# Fitting a nanobody to the helices and strand edge of a bacterial monooxygenase

This site on a bacterial antibiotic biosynthesis monooxygenase posed a mixed chemical problem. Aromatic and aliphatic side chains lay between a helical face rich in charges and amides and a strand with accessible backbone groups. A binder had to cover the greasy surface without stripping water from polar groups for which it had no partner.

The target sequence: MIKVIMERTIKGRNVSEIVRLLRMLRVKAMQQPGYISGETLHAIDDPNSYLVISTWENLKDWEAWFNNPERQKLQAELDKYLEVPTNMRIFTY

The starting nanobody (VHH): QLQLVESGGGLVQAGGSMRLSCAASRNSRILGMGWHRQAPGKQRELVAKIGIVTIDYADSVKGRFTISRDNTKNTVYLQMNSLKVEDTAVYYCAAQGSRGLLDYWGQGTQVTVSS

Predicted complex (target, then binder):
């Protein structure tokens, strides 16, 4: 079991579009083999800072999702609203 | 930003072997890395890719080329055996960004296989 932690910093205030894209990413991830759970948080002190925490059964299932063309397309659309590329870390127990 | 530096290219006779190295400027362990090549007048093509748990090869190099990764040195290697003249190309190291696309590229290293 692993946790994937993604930090995203948005530019500007396109909240409705960002929320839509994050929701679409979540819905697609939930359909993947090995998906367990996900949370989306934002920093109390920075409304532009988002943290996504997802839990997967194993690295292989998450890697397959990471390389999924639908995910890559949605992430590319989300990137238009980001100050910097998504910062991502993977943790295991 | 992640920087990629290739080394190991040069001239080799057909049937020979060569090893390419690609050093990443920082930890790239969780992102896919690999090698692409471009021969004169042709499109750039995938040669080999190594992910966290997966390895893929182009059909034209299966059984002859081996990709490996040393995560302690942030370095990816391409061992090329039984080289053919058709393997002559500029070889580029590439790495995935956090979106999963090949966002980072090295400058390329020339591999020339003579008959």

All structures and outcomes here were computed, so experiments might tell a different story. Residues are numbered sequentially along each chain, without an antibody numbering scheme.

In the starting complex, the binder's CDR1 lay against the target's Phe66, Met88 and Ile90, and its CDR2 gathered around the target's Glu63. CDR3 ran along the helical face from Asn67 to Asp79 and reached across to the target's Thr86.

## The binder's loops against the helical face

The computed effect of Q96L, compared with the starting design, was strongly negative for binding. The binder's Gln96, in CDR3, had hydrogen-bonded to the target's Asn67, and the leucine candidate could not be placed reliably. Leucine has similar bulk but no amide, so it probably left that asparagine short of a partner.

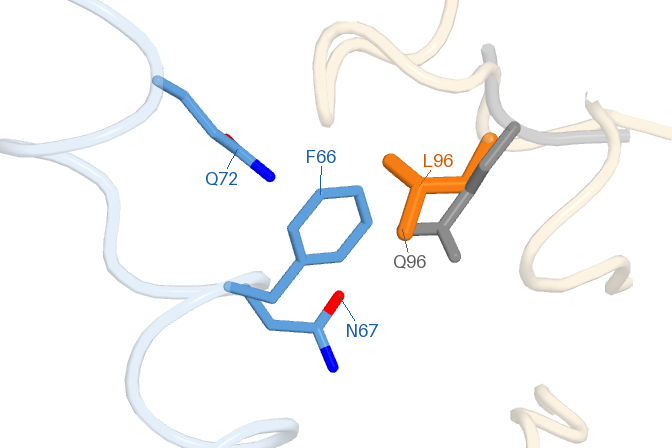
Q96L beside the target's Phe66, Asn67 and Gln72, with the old side chain gray, the new one orange and target residues blue. Dashes in these pictures mark polar contacts in a single prediction; the text counts only contacts that most of the models share.

Predicted binding fell far below that of the start with L31R and G97M together. In the binder, Leu31 of CDR1 had rested on the target's Phe66, while Gly97 of CDR3 only grazed that ring. No convincing complex emerged. A charge on a hydrophobic patch and new bulk in a tight loop were both plausible causes.

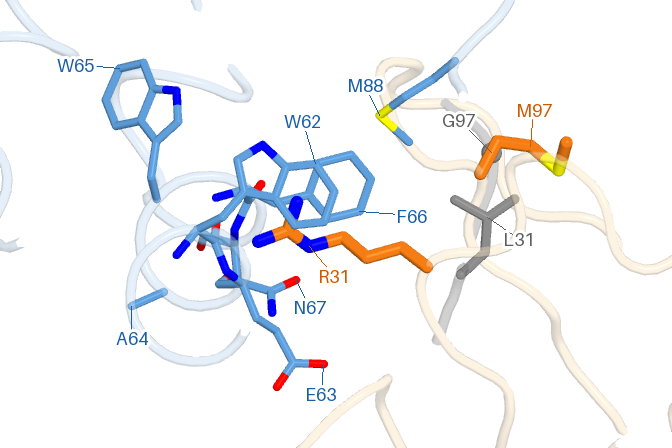
L31R and G97M overlaid on the earlier pose, near the target's Trp62, Glu63, Phe66 and Met88.

For V53P with R99Q, the forecast was much worse binding than the start. The binder's Val53 had touched the target's Lys60 and bonded through its backbone to Glu63. Its Arg99 had made a backbone hydrogen bond to the target's Arg71, leaned on Gln75 and formed a salt bridge with Asp79. The candidate had no dependable pose. Proline lacks a backbone NH and glutamine lacks a charge, so either edit could have contributed.

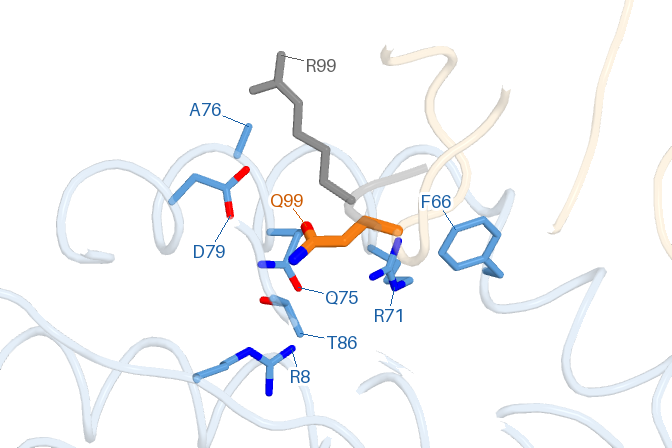
R99Q overlaid on the earlier pose, near the target's Arg71, Gln75 and Asp79.

R99Y alone was computed to be negative for binding relative to the start. The tyrosine gave up the salt bridge to the target's Asp79 and lay among Met6, Trp62, Phe66, Arg71, Gln75, Thr86 and Met88. The binder shifted, gaining CDR1 contacts with the target's Asn87 and Met88, but its Ile30 left Met88 and Ile90, and its Ile52 left Trp62. Burying the ring apparently did not repay those losses.

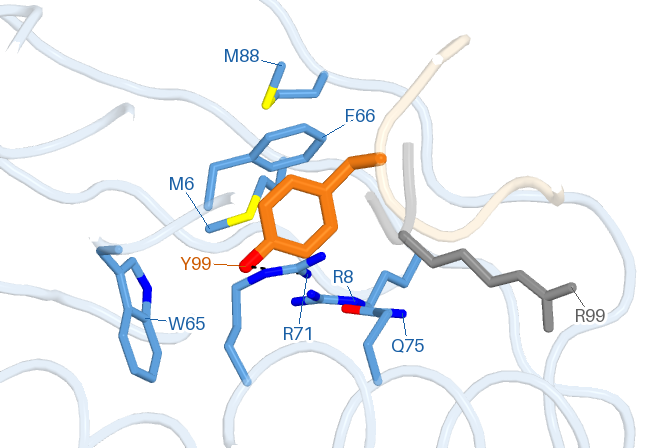
R99Y among the target's Met6, Phe66, Arg71, Gln75 and Met88.

## Along the strand edge

Modelled binding moved upward from the start with L31Y and L101M. The binder's Tyr31 kept the contact with the target's Phe66, extended to Met88 and Ile90, and hydrogen-bonded to the Met88 backbone. Tyrosine suits such a boundary, offering a ring to the side chains and a hydroxyl to the strand. In CDR3, Met101 kept the leucine's contact with the target's Gln72 and added Ala76.

Elsewhere, the binder's Arg29 gained a hydrogen bond to the target's Asn87, while its Ile30 left Met88 and Ile90, and its Ser98 stopped packing against Thr86. The two edits could not be credited separately, and both were carried forward in the best design so far.

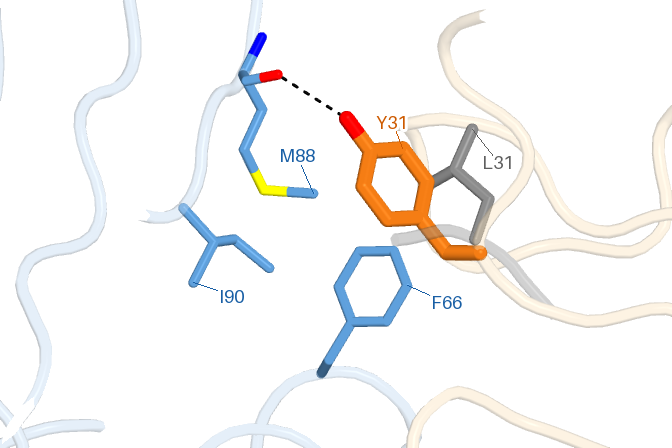
L31Y beside the target's Phe66, Met88 and Ile90.

S98D was predicted to bind worse than this new best design. The binder's Ser98 had hydrogen-bonded to the backbone of the target's Thr86, whereas aspartate lay against Asn87 and Met88 and bonded to the Met88 backbone. The replacement bond may not have covered the cost of partly burying a carboxylate.

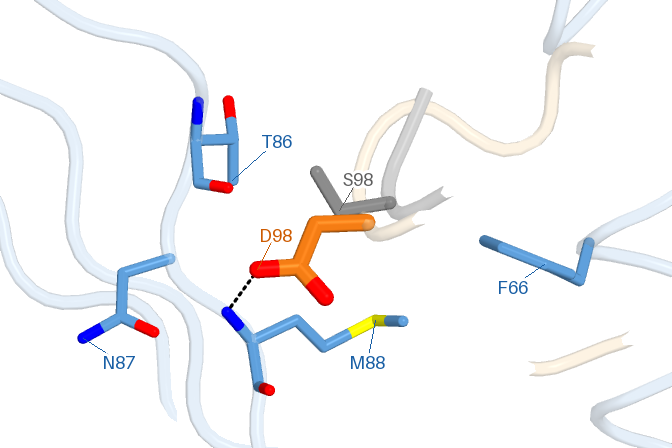
S98D near the target's Phe66, Thr86, Asn87 and Met88.

Against the best design so far, R29K with G100H was computed to be strongly negative for binding. The binder's Arg29 had bonded to the target's Asn87, and its Gly100 backbone to Gln72. With no reliable pose, the cause remained open: lysine cannot reproduce arginine's hydrogen-bonding geometry, and histidine may not have suited a backbone shape available to glycine.

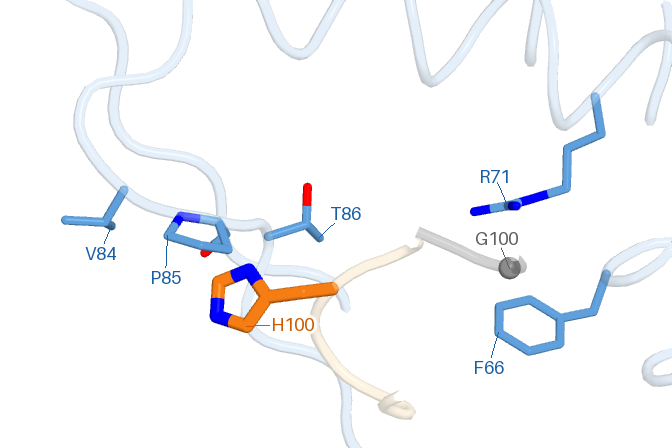
G100H overlaid on the earlier pose, near the target's Phe66, Arg71, Pro85 and Thr86.

Predicted binding dropped steeply from the best design so far after V53M and G100Y. The binder's Val53 had sat against the target's Leu59 and Lys60, and the backbones of Val53 and Gly100 had bonded to the target's Glu63 and Gln72, respectively. The candidate found no trustworthy placement. Backbone bonds need a close approach, which either larger side chain might have obstructed.

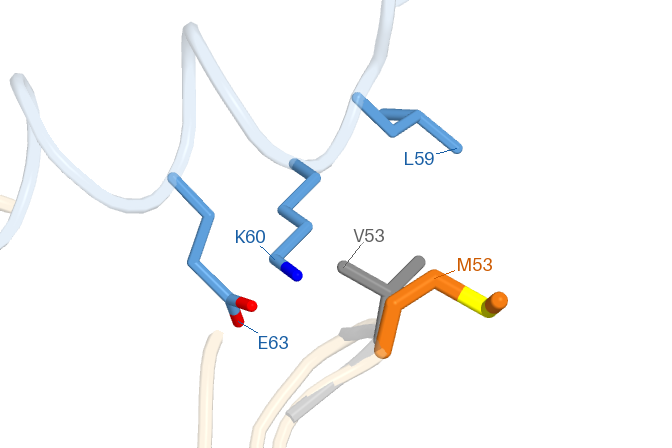
V53M overlaid on the earlier pose, beside the target's Leu59, Lys60 and Glu63.

For Y31M with S98I, the expectation was worse binding than the best design so far. The binder's Met31 touched the target's Trp62, Phe66 and Met88 but lost Ile90 and the bond to the Met88 backbone. Its Ile98 rested on the target's Thr86 and Asn87 without serine's hydrogen bond. Both edits traded a polar link to the target's backbone for packing alone, apparently a poor exchange in combination.

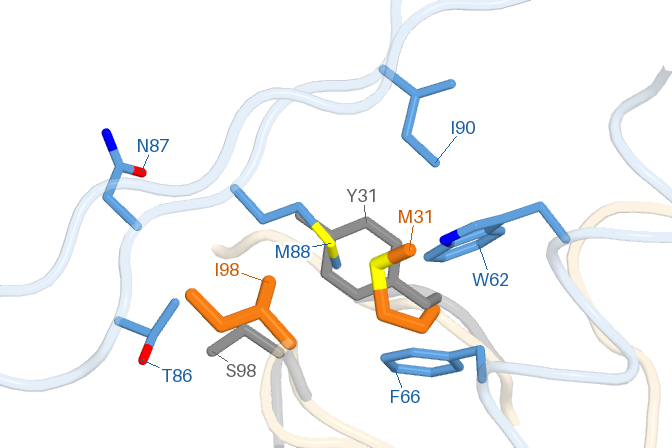
Y31M and S98I with the target's Trp62, Phe66, Thr86, Asn87, Met88 and Ile90.

The computed effect of Y31I with T54N was strongly negative for binding against the best design so far. The binder's Ile31 retained the target's Phe66 and Met88 but reached neither Ile90 nor the strand backbone. In CDR2, Asn54 preserved threonine's hydrogen bonds to the target's Glu63 and added packing there. The binder's Arg29 lost Asn87, although its Ser98 gained Met88. The visible losses thus lay in CDR1, which cast suspicion on the shorter, branched isoleucine without clearing T54N.

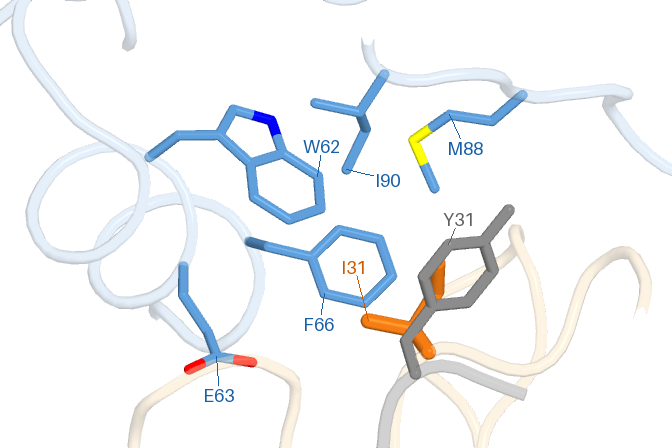
Y31I near the target's Trp62, Phe66, Met88 and Ile90.

## Around the target's Phe66

After Q96Y and G100N, modelled binding moved sharply downward from the best design so far. The binder's Gln96 had lain on the target's Phe66 while bonding to Asn67, and its Gly100 had bonded to Gln72. No credible complex was obtained. Every candidate that altered either position had fared this way, suggesting little tolerance in these parts of CDR3, though Gly100 was never changed alone.

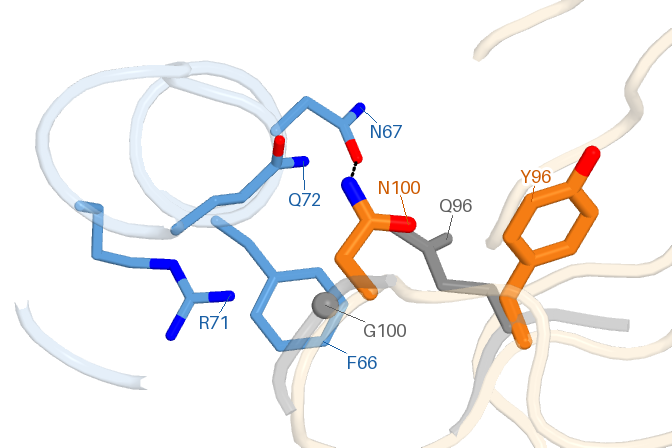
Q96Y and G100N beside the target's Phe66, Asn67, Arg71 and Gln72.

The prediction for Y31R was much worse binding than the best design so far. Tyrosine had covered the target's Phe66, Met88 and Ile90, and the arginine candidate had no well-defined pose. Arginine is long and can donate hydrogen bonds, but its charge was probably too costly to bury there. This single edit also suggested that arginine could have been enough to undo the earlier L31R and G97M pair.

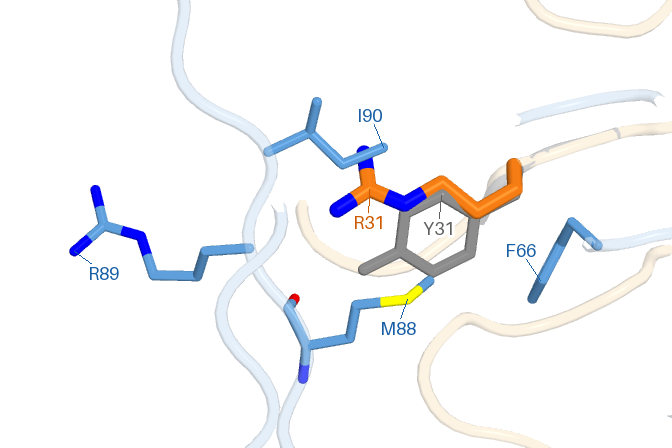
Y31R overlaid on the earlier pose, near the target's Phe66, Met88, Arg89 and Ile90.

S98F was computed to be negative for binding relative to the best design so far. The phenylalanine lost serine's bond to the target's Thr86 backbone, spread across Met6, Phe66, Gln75, Thr86 and Met88, and made a backbone bond to Arg71. The binder's Arg99 also gained Gln75. However, its Tyr31 lost Ile90 and the Met88 hydrogen bond, and its Gln96 came off Phe66. The new ring seemed to compete with its neighbours for the same surface.

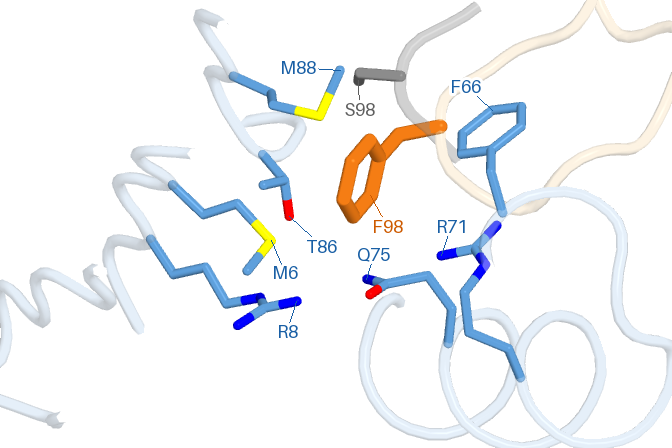
S98F among the target's Met6, Phe66, Arg71, Gln75, Thr86 and Met88.

With Y31F and R99Q, predicted binding moved neither clearly up nor down, and the best design so far was retained. The binder's Phe31 covered the target's Phe66, Met88 and Ile90 without the hydroxyl's bond. Its Gln99 lost the salt bridge but kept the backbone bond to the target's Arg71 and rested against Gln75 and Asp79. Meanwhile, the binder's Ser98 gained Met88 and its Met101 lost Ala76.

Unless the edits offset each other, the ring mattered more than the hydroxyl at position 31, and the charge at 99 was dispensable. That made proline the likelier culprit in the earlier V53P and R99Q pair.

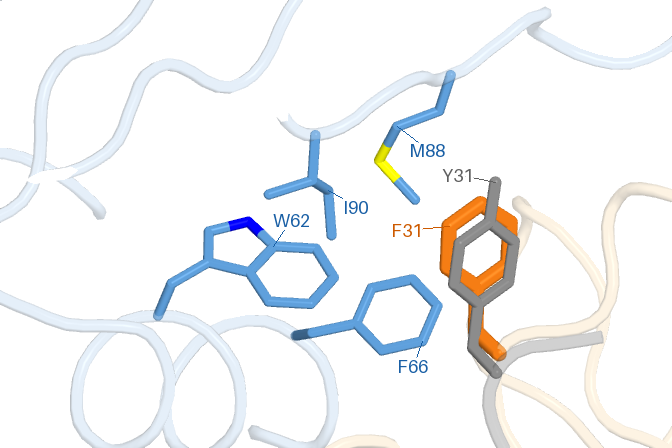
Y31F beside the target's Trp62, Phe66, Met88 and Ile90.

## The flanks of CDR2 and CDR3

For G51A with G97A, the forecast was far worse binding than the best design so far. These binder glycines had only brushed the target's Glu63 and Phe66, respectively. Ala51 still skimmed Glu63 and Ala97 made no lasting contact, yet the whole binder shifted. Its Arg29, Tyr31 and Gln96 lost their respective contacts with the target's Asn87, Phe66 and Asn67, while its Thr54, Gly100 and Met101 found Lys60, Thr86 and Phe66. One or both glycines probably served to shape the loops.

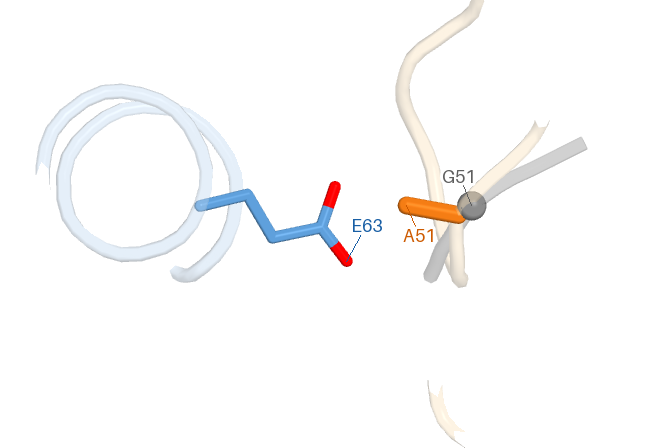
G51A near the target's Glu63.

The computed effect of M101D with L102F was positive for binding against the best design so far. The binder's Met101 had touched the target's Gln72 and Ala76, but Asp101 had no persistent contact, nor did either residue at 102. The binder's Ile30 regained the target's Met88 and Ile90, and its Ser98 backbone bonded to Arg71. In exchange, its Arg29 lost Asn87, and its Tyr31 lost Ile90 and the Met88 bond. These contacts did not explain the gain, which may have involved the shape of CDR3. Both edits were carried forward.

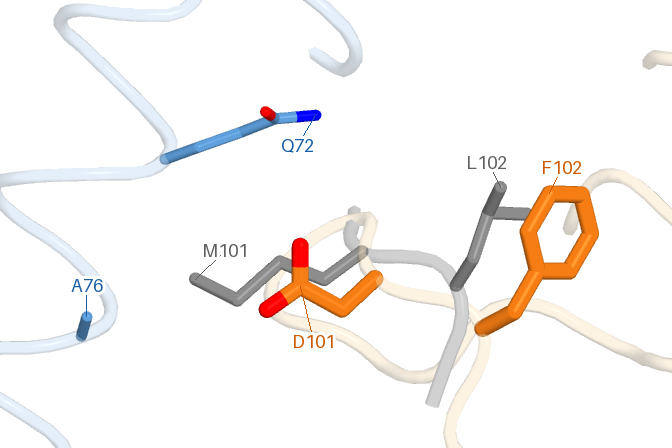
M101D and L102F with the target's Gln72 and Ala76.

## The hydrophobic patch and its rim

Modelled binding moved upward from that updated design after I52F. In CDR2, Ile52 had touched the target's Leu59 and made a backbone bond to Glu63. Phenylalanine kept both and reached Trp62 and Ile90, plausibly filling hydrophobic space between helix and strand. CDR1 also rearranged: Arg29 recovered the target's Asn87, and Tyr31 recovered Ile90 and the Met88 bond, as the binder's Ile30 withdrew. This edit was isolated, so it earned the credit, and it joined the best design so far.

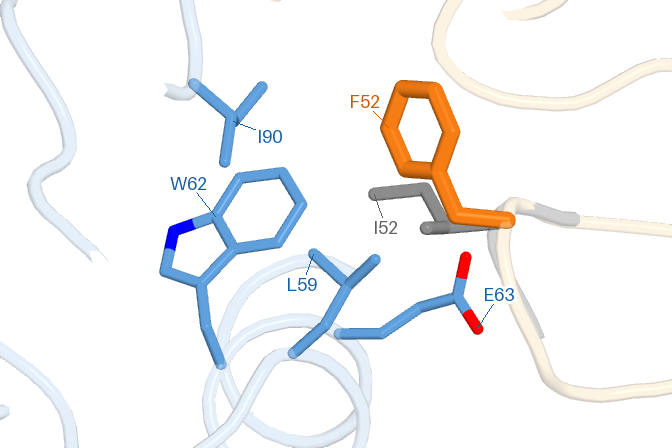
I52F beside the target's Leu59, Trp62, Glu63 and Ile90.

Y31F with G97L was expected to bind worse than the best design so far. The binder's Phe31 lost the bond to the target's Met88 backbone but kept tyrosine's packing and added Trp62. Leu97, like glycine, scarcely met the target's Phe66, and the binder's Lys49 lost a hydrogen bond to Asn67. Since Phe31 had been tolerated in another pairing, bulk at 97 was the more likely problem.

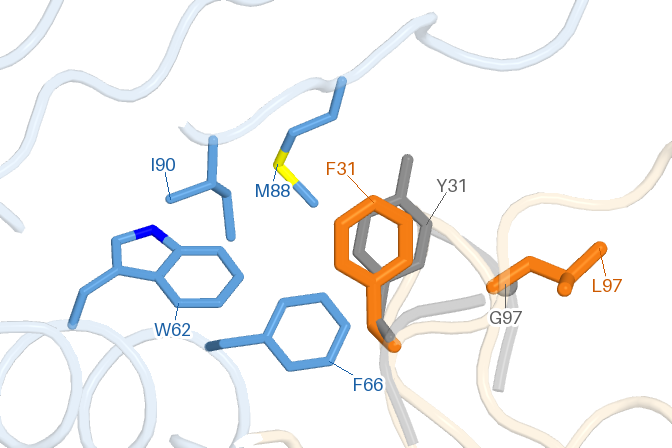
Y31F and G97L near the target's Trp62, Phe66, Met88 and Ile90.

R29Y with S98Q was computed to be strongly negative for binding against the best design so far. The binder's Arg29 had bonded to the target's Asn87 and lain against Arg89 despite their like charges, whereas Tyr29 merely grazed Met88. The binder's Gln98 kept the Arg71 bond and Thr86 packing and added Gln75, but exchanged the bond to the Thr86 backbone for one to Asp79. Its Tyr31 also lost Ile90. Together, the edits appeared to loosen the hold along the strand.

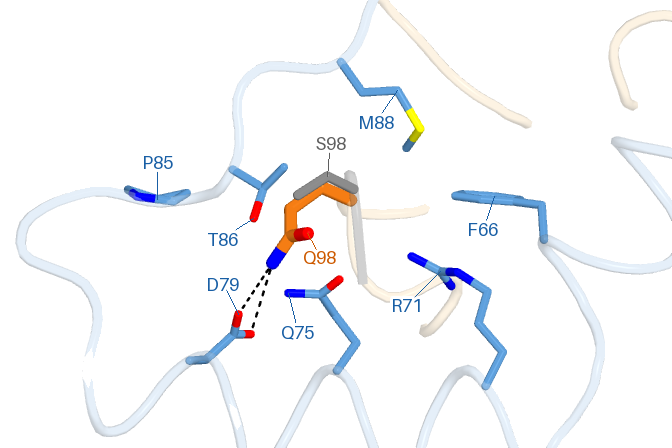
S98Q among the target's Arg71, Gln75, Asp79 and Thr86.

## The interface as a whole

The best design overall was the I52F candidate, which differed from the start by L31Y, I52F, L101D and L102F. Its predicted binding was far better than that of the start, although the modelled interface carried only moderate confidence.

Its sequence: QLQLVESGGGLVQAGGSMRLSCAASRNSRIYGMGWHRQAPGKQRELVAKIGFVTIDYADSVKGRFTISRDNTKNTVYLQMNSLKVEDTAVYYCAAQGSRGDFDYWGQGTQVTVSS

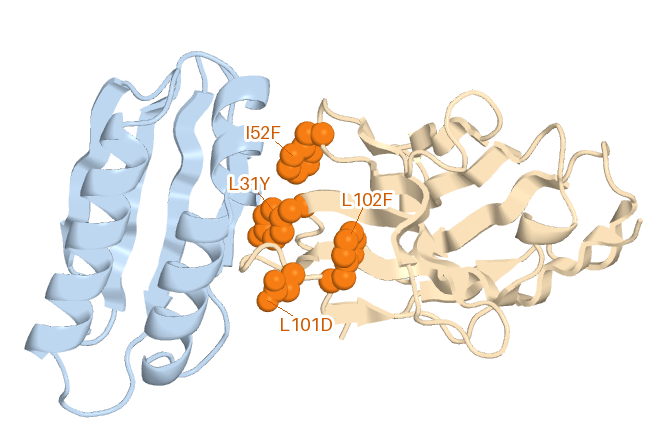
The final complex, with the target pale blue, the binder pale orange and side chains that differ from the start as orange spheres.

The predictions favored aromatic rings at binder positions 31 and 52, together covering the target's Leu59, Trp62, Phe66, Met88 and Ile90. Tyrosine at 31 also bonded to the strand, though phenylalanine appeared tolerable. Around this core, the favored binder kept the backbone of residues 52 to 54 and the Thr54 hydroxyl on the target's Glu63, Lys49 and Gln96 on Asn67, Arg29 on Asn87, and a small, polar Ser98 on the Thr86 backbone. Its Arg99 paired with the target's Asp79, although glutamine seemed able to stand in. Asp101 and Phe102 were favored as a pair, without steady contact of their own.

The predictions disfavored arginine at binder position 31, leucine in place of the amide at 96, charge or bulk at 98, and tyrosine at 99. Candidates with aliphatic replacements for Tyr31, or with substitutions at Val53 or the glycines at 51, 97 and 100, also fared worse, though always alongside another edit. Added hydrophobic contact looked most useful where it left the surrounding hydrogen bonds and loop shapes intact.